Substitutions in a nanobody against bacterial ribosomal protein bS20

The target is the bacterial small ribosomal subunit protein bS20: MPLHGSAAKRHRQSEKRRLRNKMVKTRVRSSTRRFLEFVDEKAGEEAQNQYREVSSLLDRAVSKGVLHKNTAARKKRRLHKMLVSLR

The starting nanobody, numbered sequentially along its chain: EVQLVESGGGLVQPGGSLRLSCTASGMDFYIRAMGWYRQAPGNQRELAATISRRGSTEYADSVKGRFTISRDKNTVYLQMNSLKPEDTAVYYCHLEAVPDDGEESDYWGQGTQVTVSS

Modelled complex:
Amino acid sequence: MPLHGSAAKRHRQSEKRRLRNKMVKTRVRSSTRRFLEFVDEKAGEEAQNQYREVSSLLDRAVSKGVLHKNTAARKKRRLHKMLVSLR
Amino acid sequence: EVQLVESGGGLVQPGGSLRLSCTASGMDFYIRAMGWYRQAPGNQRELAATISRRGSTEYADSVKGRFTISRDKNTVYLQMNSLKPEDTAVYYCHLEAVPDDGEESDYWGQGTQVTVSS
């Protein structure tokens, strides 16, 4: 039976939020893997540009409540360390 | 938790062949390289073969032309032909990877015994 009333509204909004959170996390993961590919290719300028994109996606994920700020900060530090060592 | 499961070791006569395999599982990670190191009794662990994410291979001089490394996704294989008694060792699967939540790290299997004896 379909849900109705306030219970149905809560279910639809919970489902929408779950899907949005999954899409945000997937985009962070895909962007991170692209960064790692540029690092492995020694493509310094492309890696730096991709780092900026990953960093922006992480900041937005924190703003949306998808990631905790400490988690995003740790990931930024790890990726930045790889970028710096690329020299 | 990363798990590396090796198989394919055993006892073989000189000139024989064995095929090792190793599958990495347990989390999402970006694989940089996989490979095989070996350790004979009383010796230090040494590289046998590696394969990078993009397919570039490297072999120890002592195995060139006899061993072939290949990879399919999270599984690495080592085809060992023309085996010699000097190849007798424990062979360890090696994974160099970046987990989604962690720093780049090296991971090691438990090892599989290869014995080449007449």

All structures and binding effects described here are computed, and none is measured.

Q: The binder's R32, in CDR1, forms a salt bridge with target D40. How would binding shift if the binder took on R32->A?

A: It would likely weaken sharply, and the variant has no reliable docked structure. Alanine has neither the charge nor the reach to pair with D40, which suggests that this bridge anchors the complex. The starting sequence remains the best design so far.

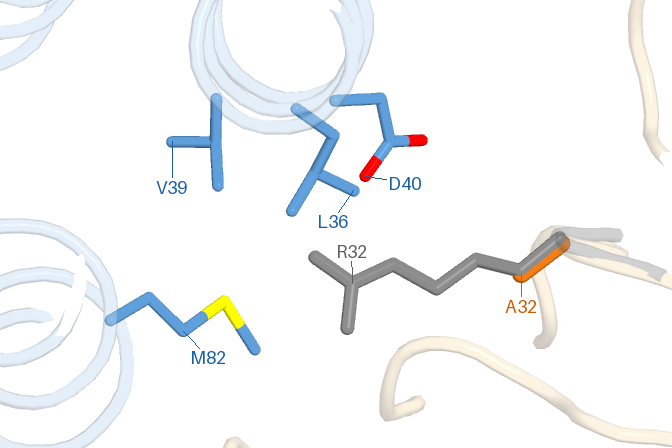
Binder R32->A overlaid on the earlier design's pose near target L36, V39, D40 and M82, with the old side chain gray, the new one orange and target residues blue. Here and below, any dashes link polar atoms that lie close in one sampled model; a bond that most other predictions lack is treated as absent in the text.

Q: Binder D28 in CDR1 grazes target R33, while R54 in CDR2 rests against target E41 and forms a salt bridge with it. In which direction does D28->E + R54->Y shift predicted affinity?

A: Steeply downward, with no dependable pose, so the pair is dropped. Tyrosine gives up the charge that complements E41, and glutamate lengthens an acid at the interface edge. Either could be responsible.

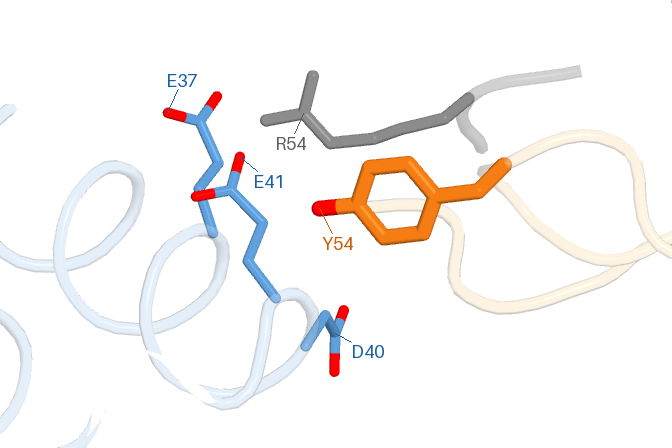
Binder R54->Y near target E37, D40 and E41.

Q: Binder R32 pairs with target D40, and G102 in CDR3 only brushes target R78. Should I expect R32->S + G102->D to leave binding intact, or change it?

A: Expect a large change for the worse. The variant cannot be placed reliably and is discarded. Losing the arginine is probably enough, given the alanine result, so little can be said about aspartate at 102.

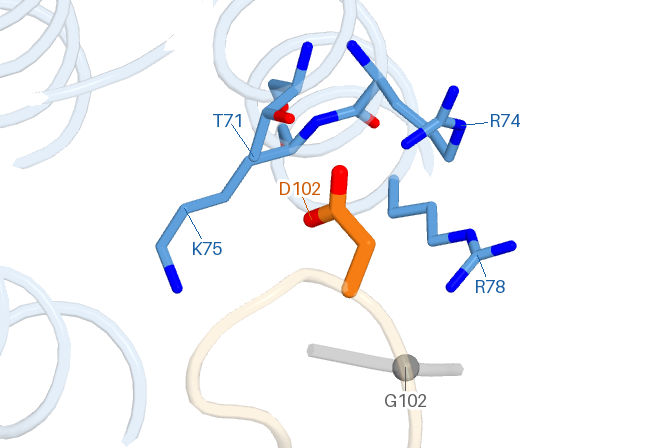
Binder G102->D near target T71, R74, K75 and R78.

Q: Binder D100 in CDR3 lies against target R29, forms a salt bridge with it, and makes a backbone hydrogen bond to target K75. R32 pairs with target D40. How would binding shift with R32->W + D100->T?

A: It would likely become much weaker, with no convincing pose, and neither substitution is kept. Both remove a charge that meets its opposite on the target. Tryptophan's bulk seems no replacement for arginine, though the two effects cannot be separated.

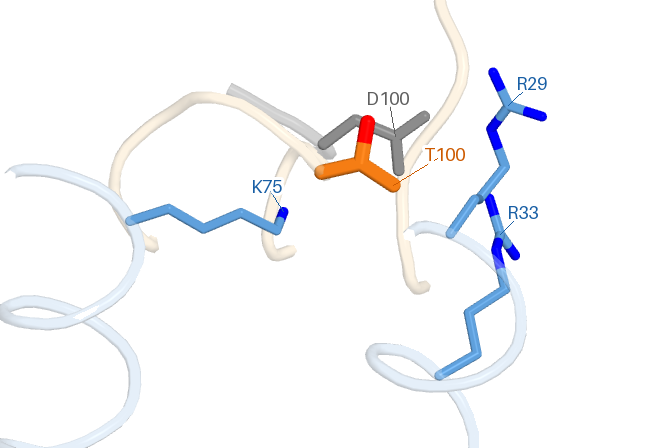
Binder D100->T overlaid on the earlier design's pose near target R29, R33 and K75.

Q: Binder D101 in CDR3 makes a backbone hydrogen bond to target R78. Predict the direction in which D101->E shifts affinity.

A: Neither direction; affinity is likely about the same, and the substitution is not adopted. The longer acid only skims R78, and binder V98 loses contact with target M82. Those contacts appear to matter little in this setting.

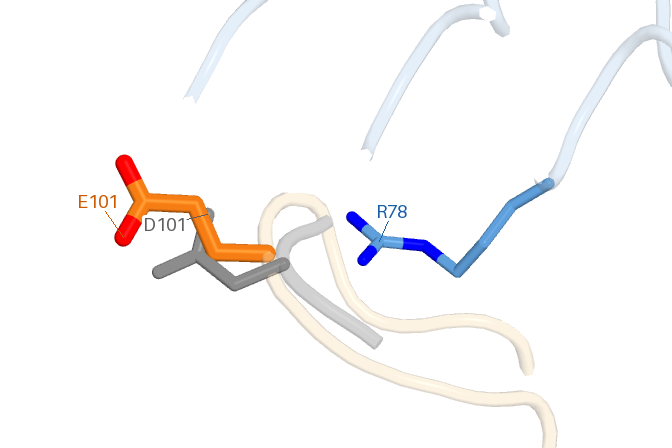
Binder D101->E beside target R78.

Q: Should I expect R32->L, at the binder residue that pairs with target D40, to leave binding intact, or change it?

A: Change it, much for the worse in the prediction. No trustworthy pose emerges, and arginine stays. Leucine offers a greasy surface but nothing to match a carboxylate, which again points to a need for the polar, charged tip.

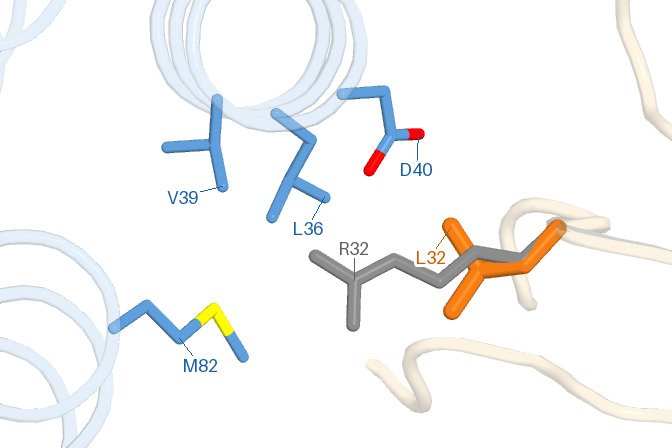
Binder R32->L overlaid on the earlier design's pose near target L36, V39, D40 and M82.

Q: Binder R54 lies against target E41 in a salt bridge, and E103 in CDR3 leans on target R78. How would binding shift with R54->S + E103->D?

A: It would probably stay about level, so the pair is not kept. S54 makes no lasting contact, while D103 keeps touching R78 and adds a salt bridge to it. The gain may offset the loss, or both may be minor. Either way, this variant manages without the bridge to E41.

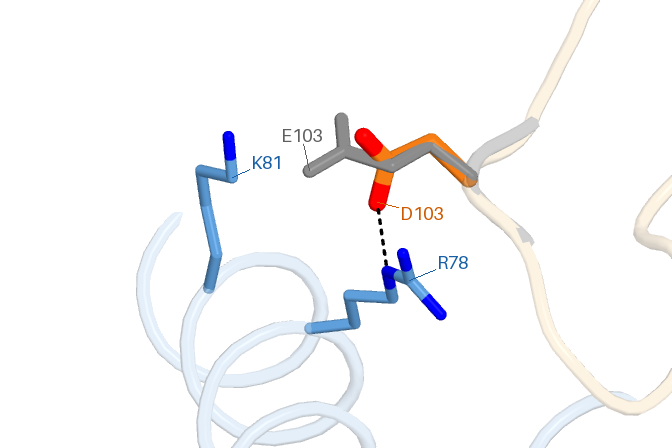
Binder E103->D near target R78 and K81.

Q: Binder S105 in CDR3 has no persistent contact with the target. Predict the direction in which S105->G shifts affinity.

A: Upward; affinity likely rises, and this variant becomes the best design so far. G105 does not touch the target either, but its neighbors adjust. Binder D101 and E103 gain salt bridges with target R74 and R78 respectively, and E104 settles against target M82, while D100 packs less against target R29. Glycine allows backbone angles that other residues resist, which may let the loop fit better.

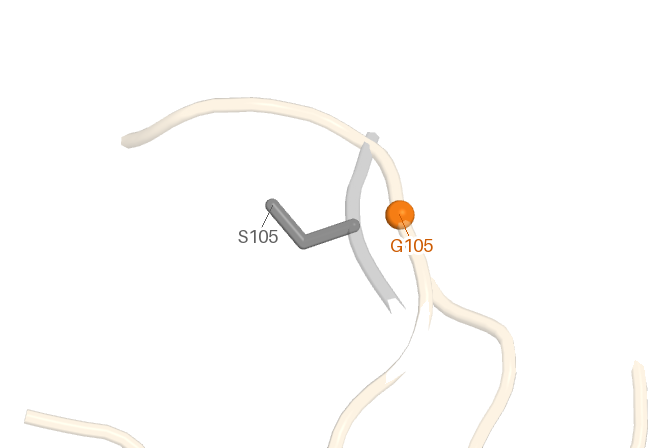
Binder S105->G, with no target residue close enough to draw.

Q: In the binder now carrying G105, R54 forms a salt bridge with target E41, and V98 in CDR3 nestles against target L36 and M82. Should I expect R54->F + V98->D to leave binding intact, or change it?

A: Expect it to get far worse. The pair yields no reliable pose and is dropped. Forcing a charge against leucine and methionine is a plausible cause, since aspartate is costly to strip of water. An aromatic ring at 54 may also contribute.

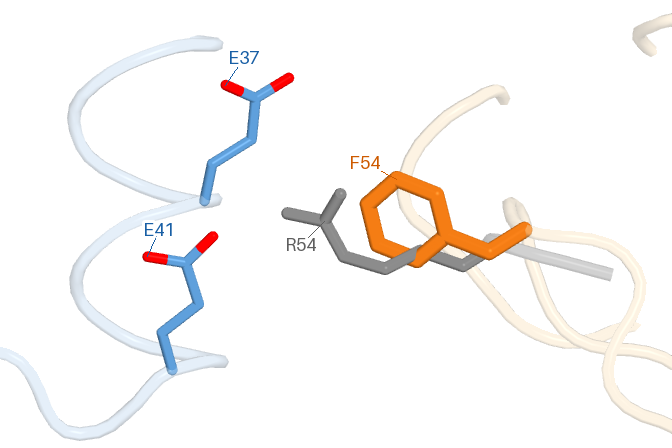
Binder R54->F overlaid on the earlier design's pose near target E37 and E41.

Q: Binder R53 in CDR2 sits near the similarly charged target R33 and forms a salt bridge with target E37. How would binding shift with R53->L?

A: It would likely weaken, so arginine stays. Leucine makes no sustained contact with the target. The attraction to E37 seems to be worth more than relief from any repulsion by R33.

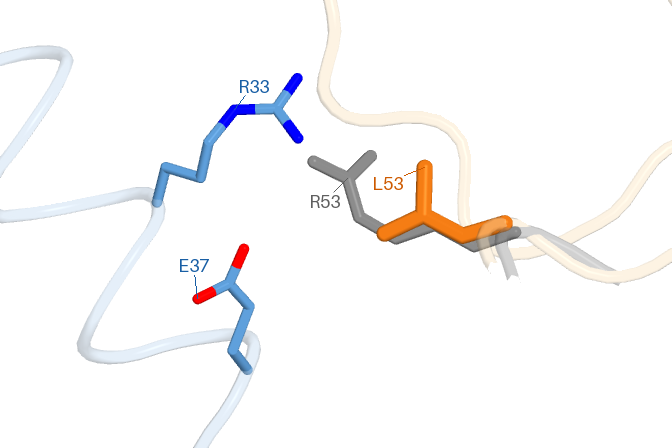
Binder R53->L near target R33 and E37.

Q: Binder E103 now forms a salt bridge with target R78. Predict the direction in which E103->R shifts affinity.

A: Upward; affinity likely rises, making this the best design so far. R103 lies against R78 despite their shared charge, and binder D101 regains a backbone hydrogen bond to R78. Meanwhile the binder loses F29's backbone hydrogen bond to target R33, R53's bridge to target E37 and V98's contact with target M82. Arginines can stack their flat tips, but the contacts do not clearly explain the gain.

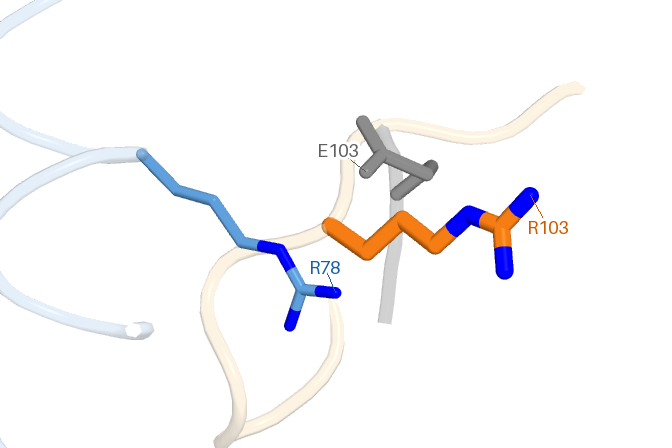
Binder E103->R beside target R78.

Q: With G105 and R103 in place, binder G102 lightly touches target R78, L79 and M82. Should I expect G102->V to leave binding intact, or change it?

A: Expect a large turn for the worse, so valine is not kept. It presses against target K75, R78, L79 and M82. Binder Y30 gains packing on target D40 and R53 recovers its bridge to target E37, but R32 and R103 lose their packing on target D40 and R78 respectively. A branched side chain may crowd this spot and displace more useful contacts.

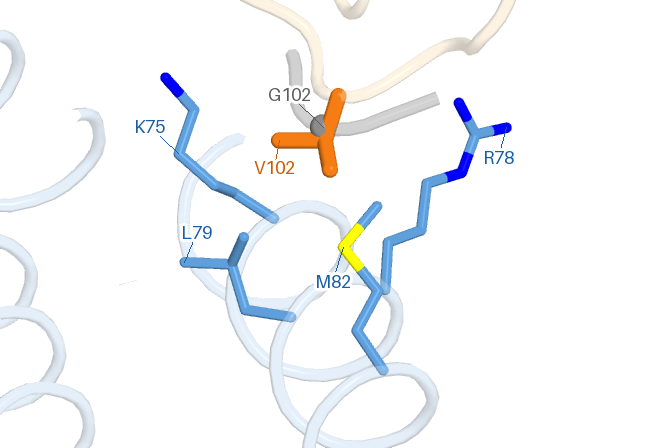
Binder G102->V among target K75, R78, L79 and M82.

Q: Binder D101 holds target R78 through both a backbone hydrogen bond and a salt bridge, and E104 rests on target M82. How would binding shift with D101->Y + E104->L?

A: It would likely weaken greatly. No dependable pose remains, and the pair is discarded. Removing two acids beside a basic stretch of the target could be the cause, as could tyrosine's bulk, but neither substitution is tested alone.

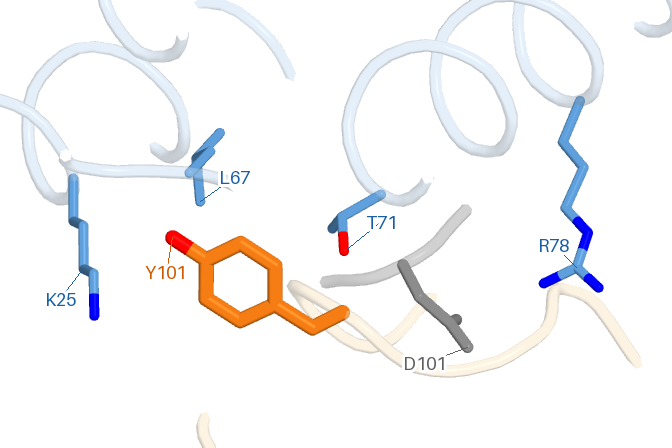
Binder D101->Y near target K25, L67, T71 and R78.

Q: Binder R32 now both packs against target D40 and forms a salt bridge with it. Predict the direction in which R32->K shifts affinity.

A: Downward; affinity likely drops a long way, and arginine stays. Lysine hardly reaches D40, and added packing of binder Y30 on D40 and V98 on target M82 does not compensate. Positive charge alone appears insufficient. Arginine's longer reach and ability to give a carboxylate two hydrogen bonds would account for every result at this position.

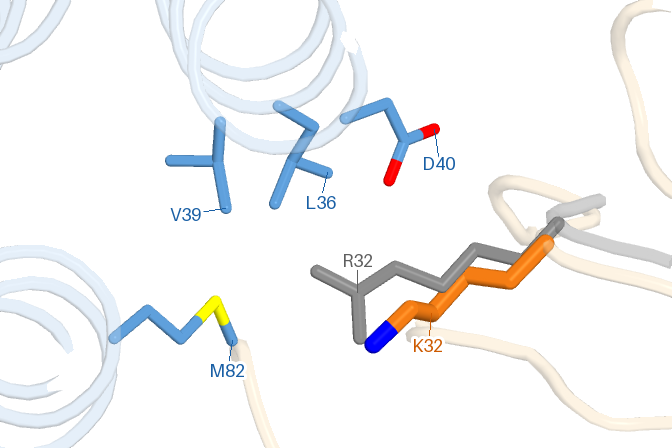
Binder R32->K near target L36, V39, D40 and M82.

Q: In the binder carrying R103 and G105, D101 has its salt bridge and backbone hydrogen bond to target R78. Should I expect D101->E to leave binding intact here, or change it?

A: Expect it to become much worse, so aspartate stays. E101 has no stable target contact. Binder G102 picks up a backbone hydrogen bond to R78, but D100 loses its bond to target K75 and R103 no longer packs on R78. The same substitution looked neutral in the starting design, where D101 had no salt bridge to lose. The altered loop probably depends on the shorter acid.

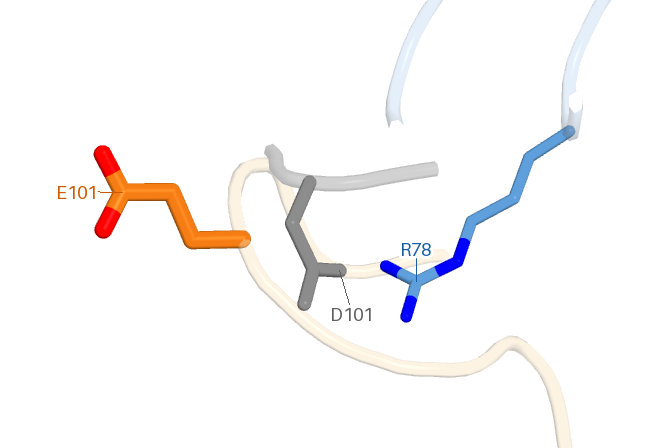
Binder D101->E beside target R78.

Q: Binder D100 has a salt bridge with target R29 and a backbone hydrogen bond to target K75, while G102 grazes target R78, L79 and M82. How would binding shift with D100->E + G102->A?

A: It would probably strengthen, and this variant becomes the best design so far. E100 keeps both interactions and also packs along R29, while A102 fits against R78 and L79. In CDR1, binder F29 gains packing on target R29 and T32 and a backbone hydrogen bond to target R33. The longer acid may reach its partner more easily, and a methyl group may fill space without valine's crowding, but the credit cannot be divided.

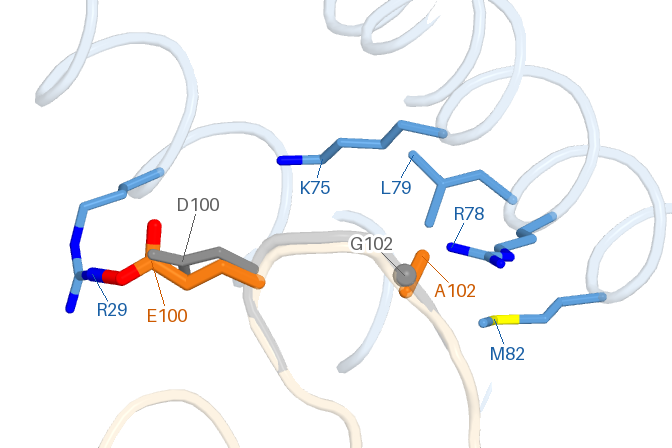
Binder D100->E + G102->A near target R29, K75, R78, L79 and M82.

Q: Binder Y30 in CDR1 lies across target R33, L36, E37 and D40, with hydrogen bonds to D40 and to the backbone of L36 and E37. Predict the direction in which Y30->V shifts affinity.

A: Downward; affinity likely falls steeply. The variant has no credible pose, and tyrosine stays. Valine lacks both the broad ring and the hydroxyl, so it probably gives up packing and hydrogen bonding along this helix at once.

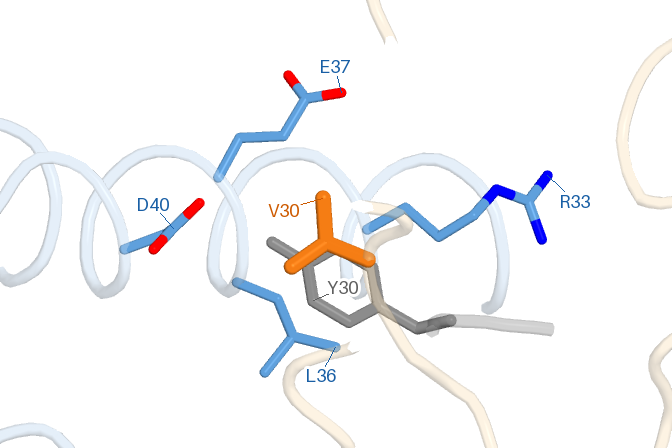
Binder Y30->V near target R33, L36, E37 and D40.

Q: Binder F29 sits against target R29, T32 and R33, with a backbone hydrogen bond to R33. Should I expect F29->S to leave binding intact, or change it?

A: Expect a change for the worse, so phenylalanine stays. Serine makes no lasting contact. Binder Y30 also loses its hydrogen bond to target L36 and its packing on target D40, and E100 stops packing on target R29. The ring seems to brace nearby contacts as well as making its own.

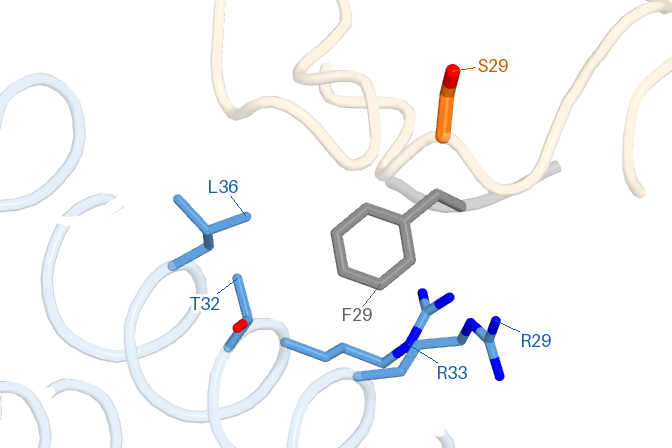
Binder F29->S near target R29, T32, R33 and L36.

Q: Binder A102 is tucked against target R78 and L79. How would binding shift with A102->W?

A: It would likely weaken sharply, and alanine stays. Tryptophan reaches target V28, T32, V54, L58, K75 and L79 but no longer packs on R78. As with valine, touching more residues does not help. The large ring probably wedges into a space too tight for it.

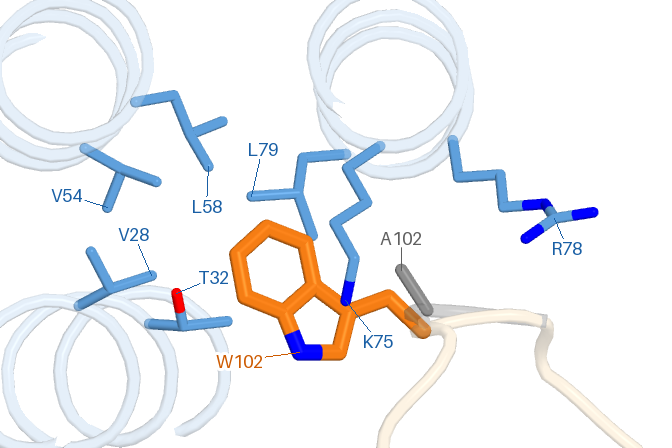
Binder A102->W among target V28, T32, V54, L58, K75, R78 and L79.

The best design overall carries D100->E + G102->A + E103->R + S105->G, all in CDR3. It is predicted to bind far better than the starting nanobody, and its interface is modelled with confidence.

Its sequence is: EVQLVESGGGLVQPGGSLRLSCTASGMDFYIRAMGWYRQAPGNQRELAATISRRGSTEYADSVKGRFTISRDKNTVYLQMNSLKPEDTAVYYCHLEAVPEDAREGDYWGQGTQVTVSS

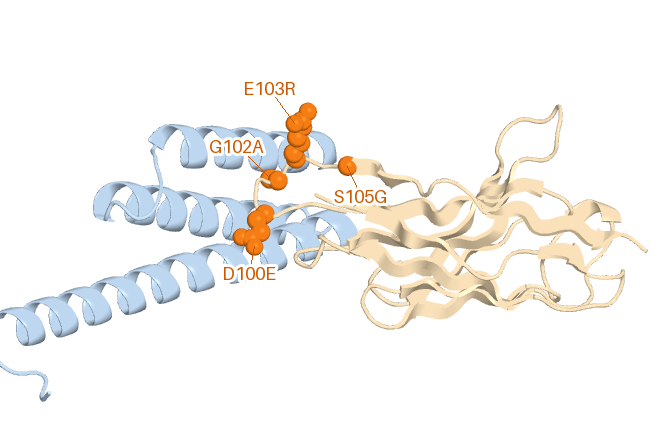
The whole final complex, with the target pale blue, the binder pale orange and side chains that differ from the start as orange spheres.

On the target's helical face from R29 to E41, the predictions favor aromatic packing and well-placed arginines. Binder Y30 supplies a ring and hydrogen bonds along target R33 to D40, supported by binder F29. Binder position 32 needs arginine opposite target D40, and even lysine fares poorly. Binder R53 is useful beside target E37, while R54 seems less essential, although both variants with an aromatic residue there do badly alongside their other substitutions. Binder V98 provides a nonpolar contact with target L36, where an acid is suspect.

In CDR3, the predictions favor an acid at binder position 100 for target R29, aspartate specifically at 101 for target R78, and glycine or alanine at 102 against target R78 and L79. Binder E104 rests on target M82. Arginine at 103 is favored despite facing target R78, and glycine at 105 appears to help indirectly through the loop's shape. The changes to avoid are replacing binder R32, shrinking the CDR1 aromatics, lengthening D101 in the altered loop, and putting a branched or bulky side chain at 102.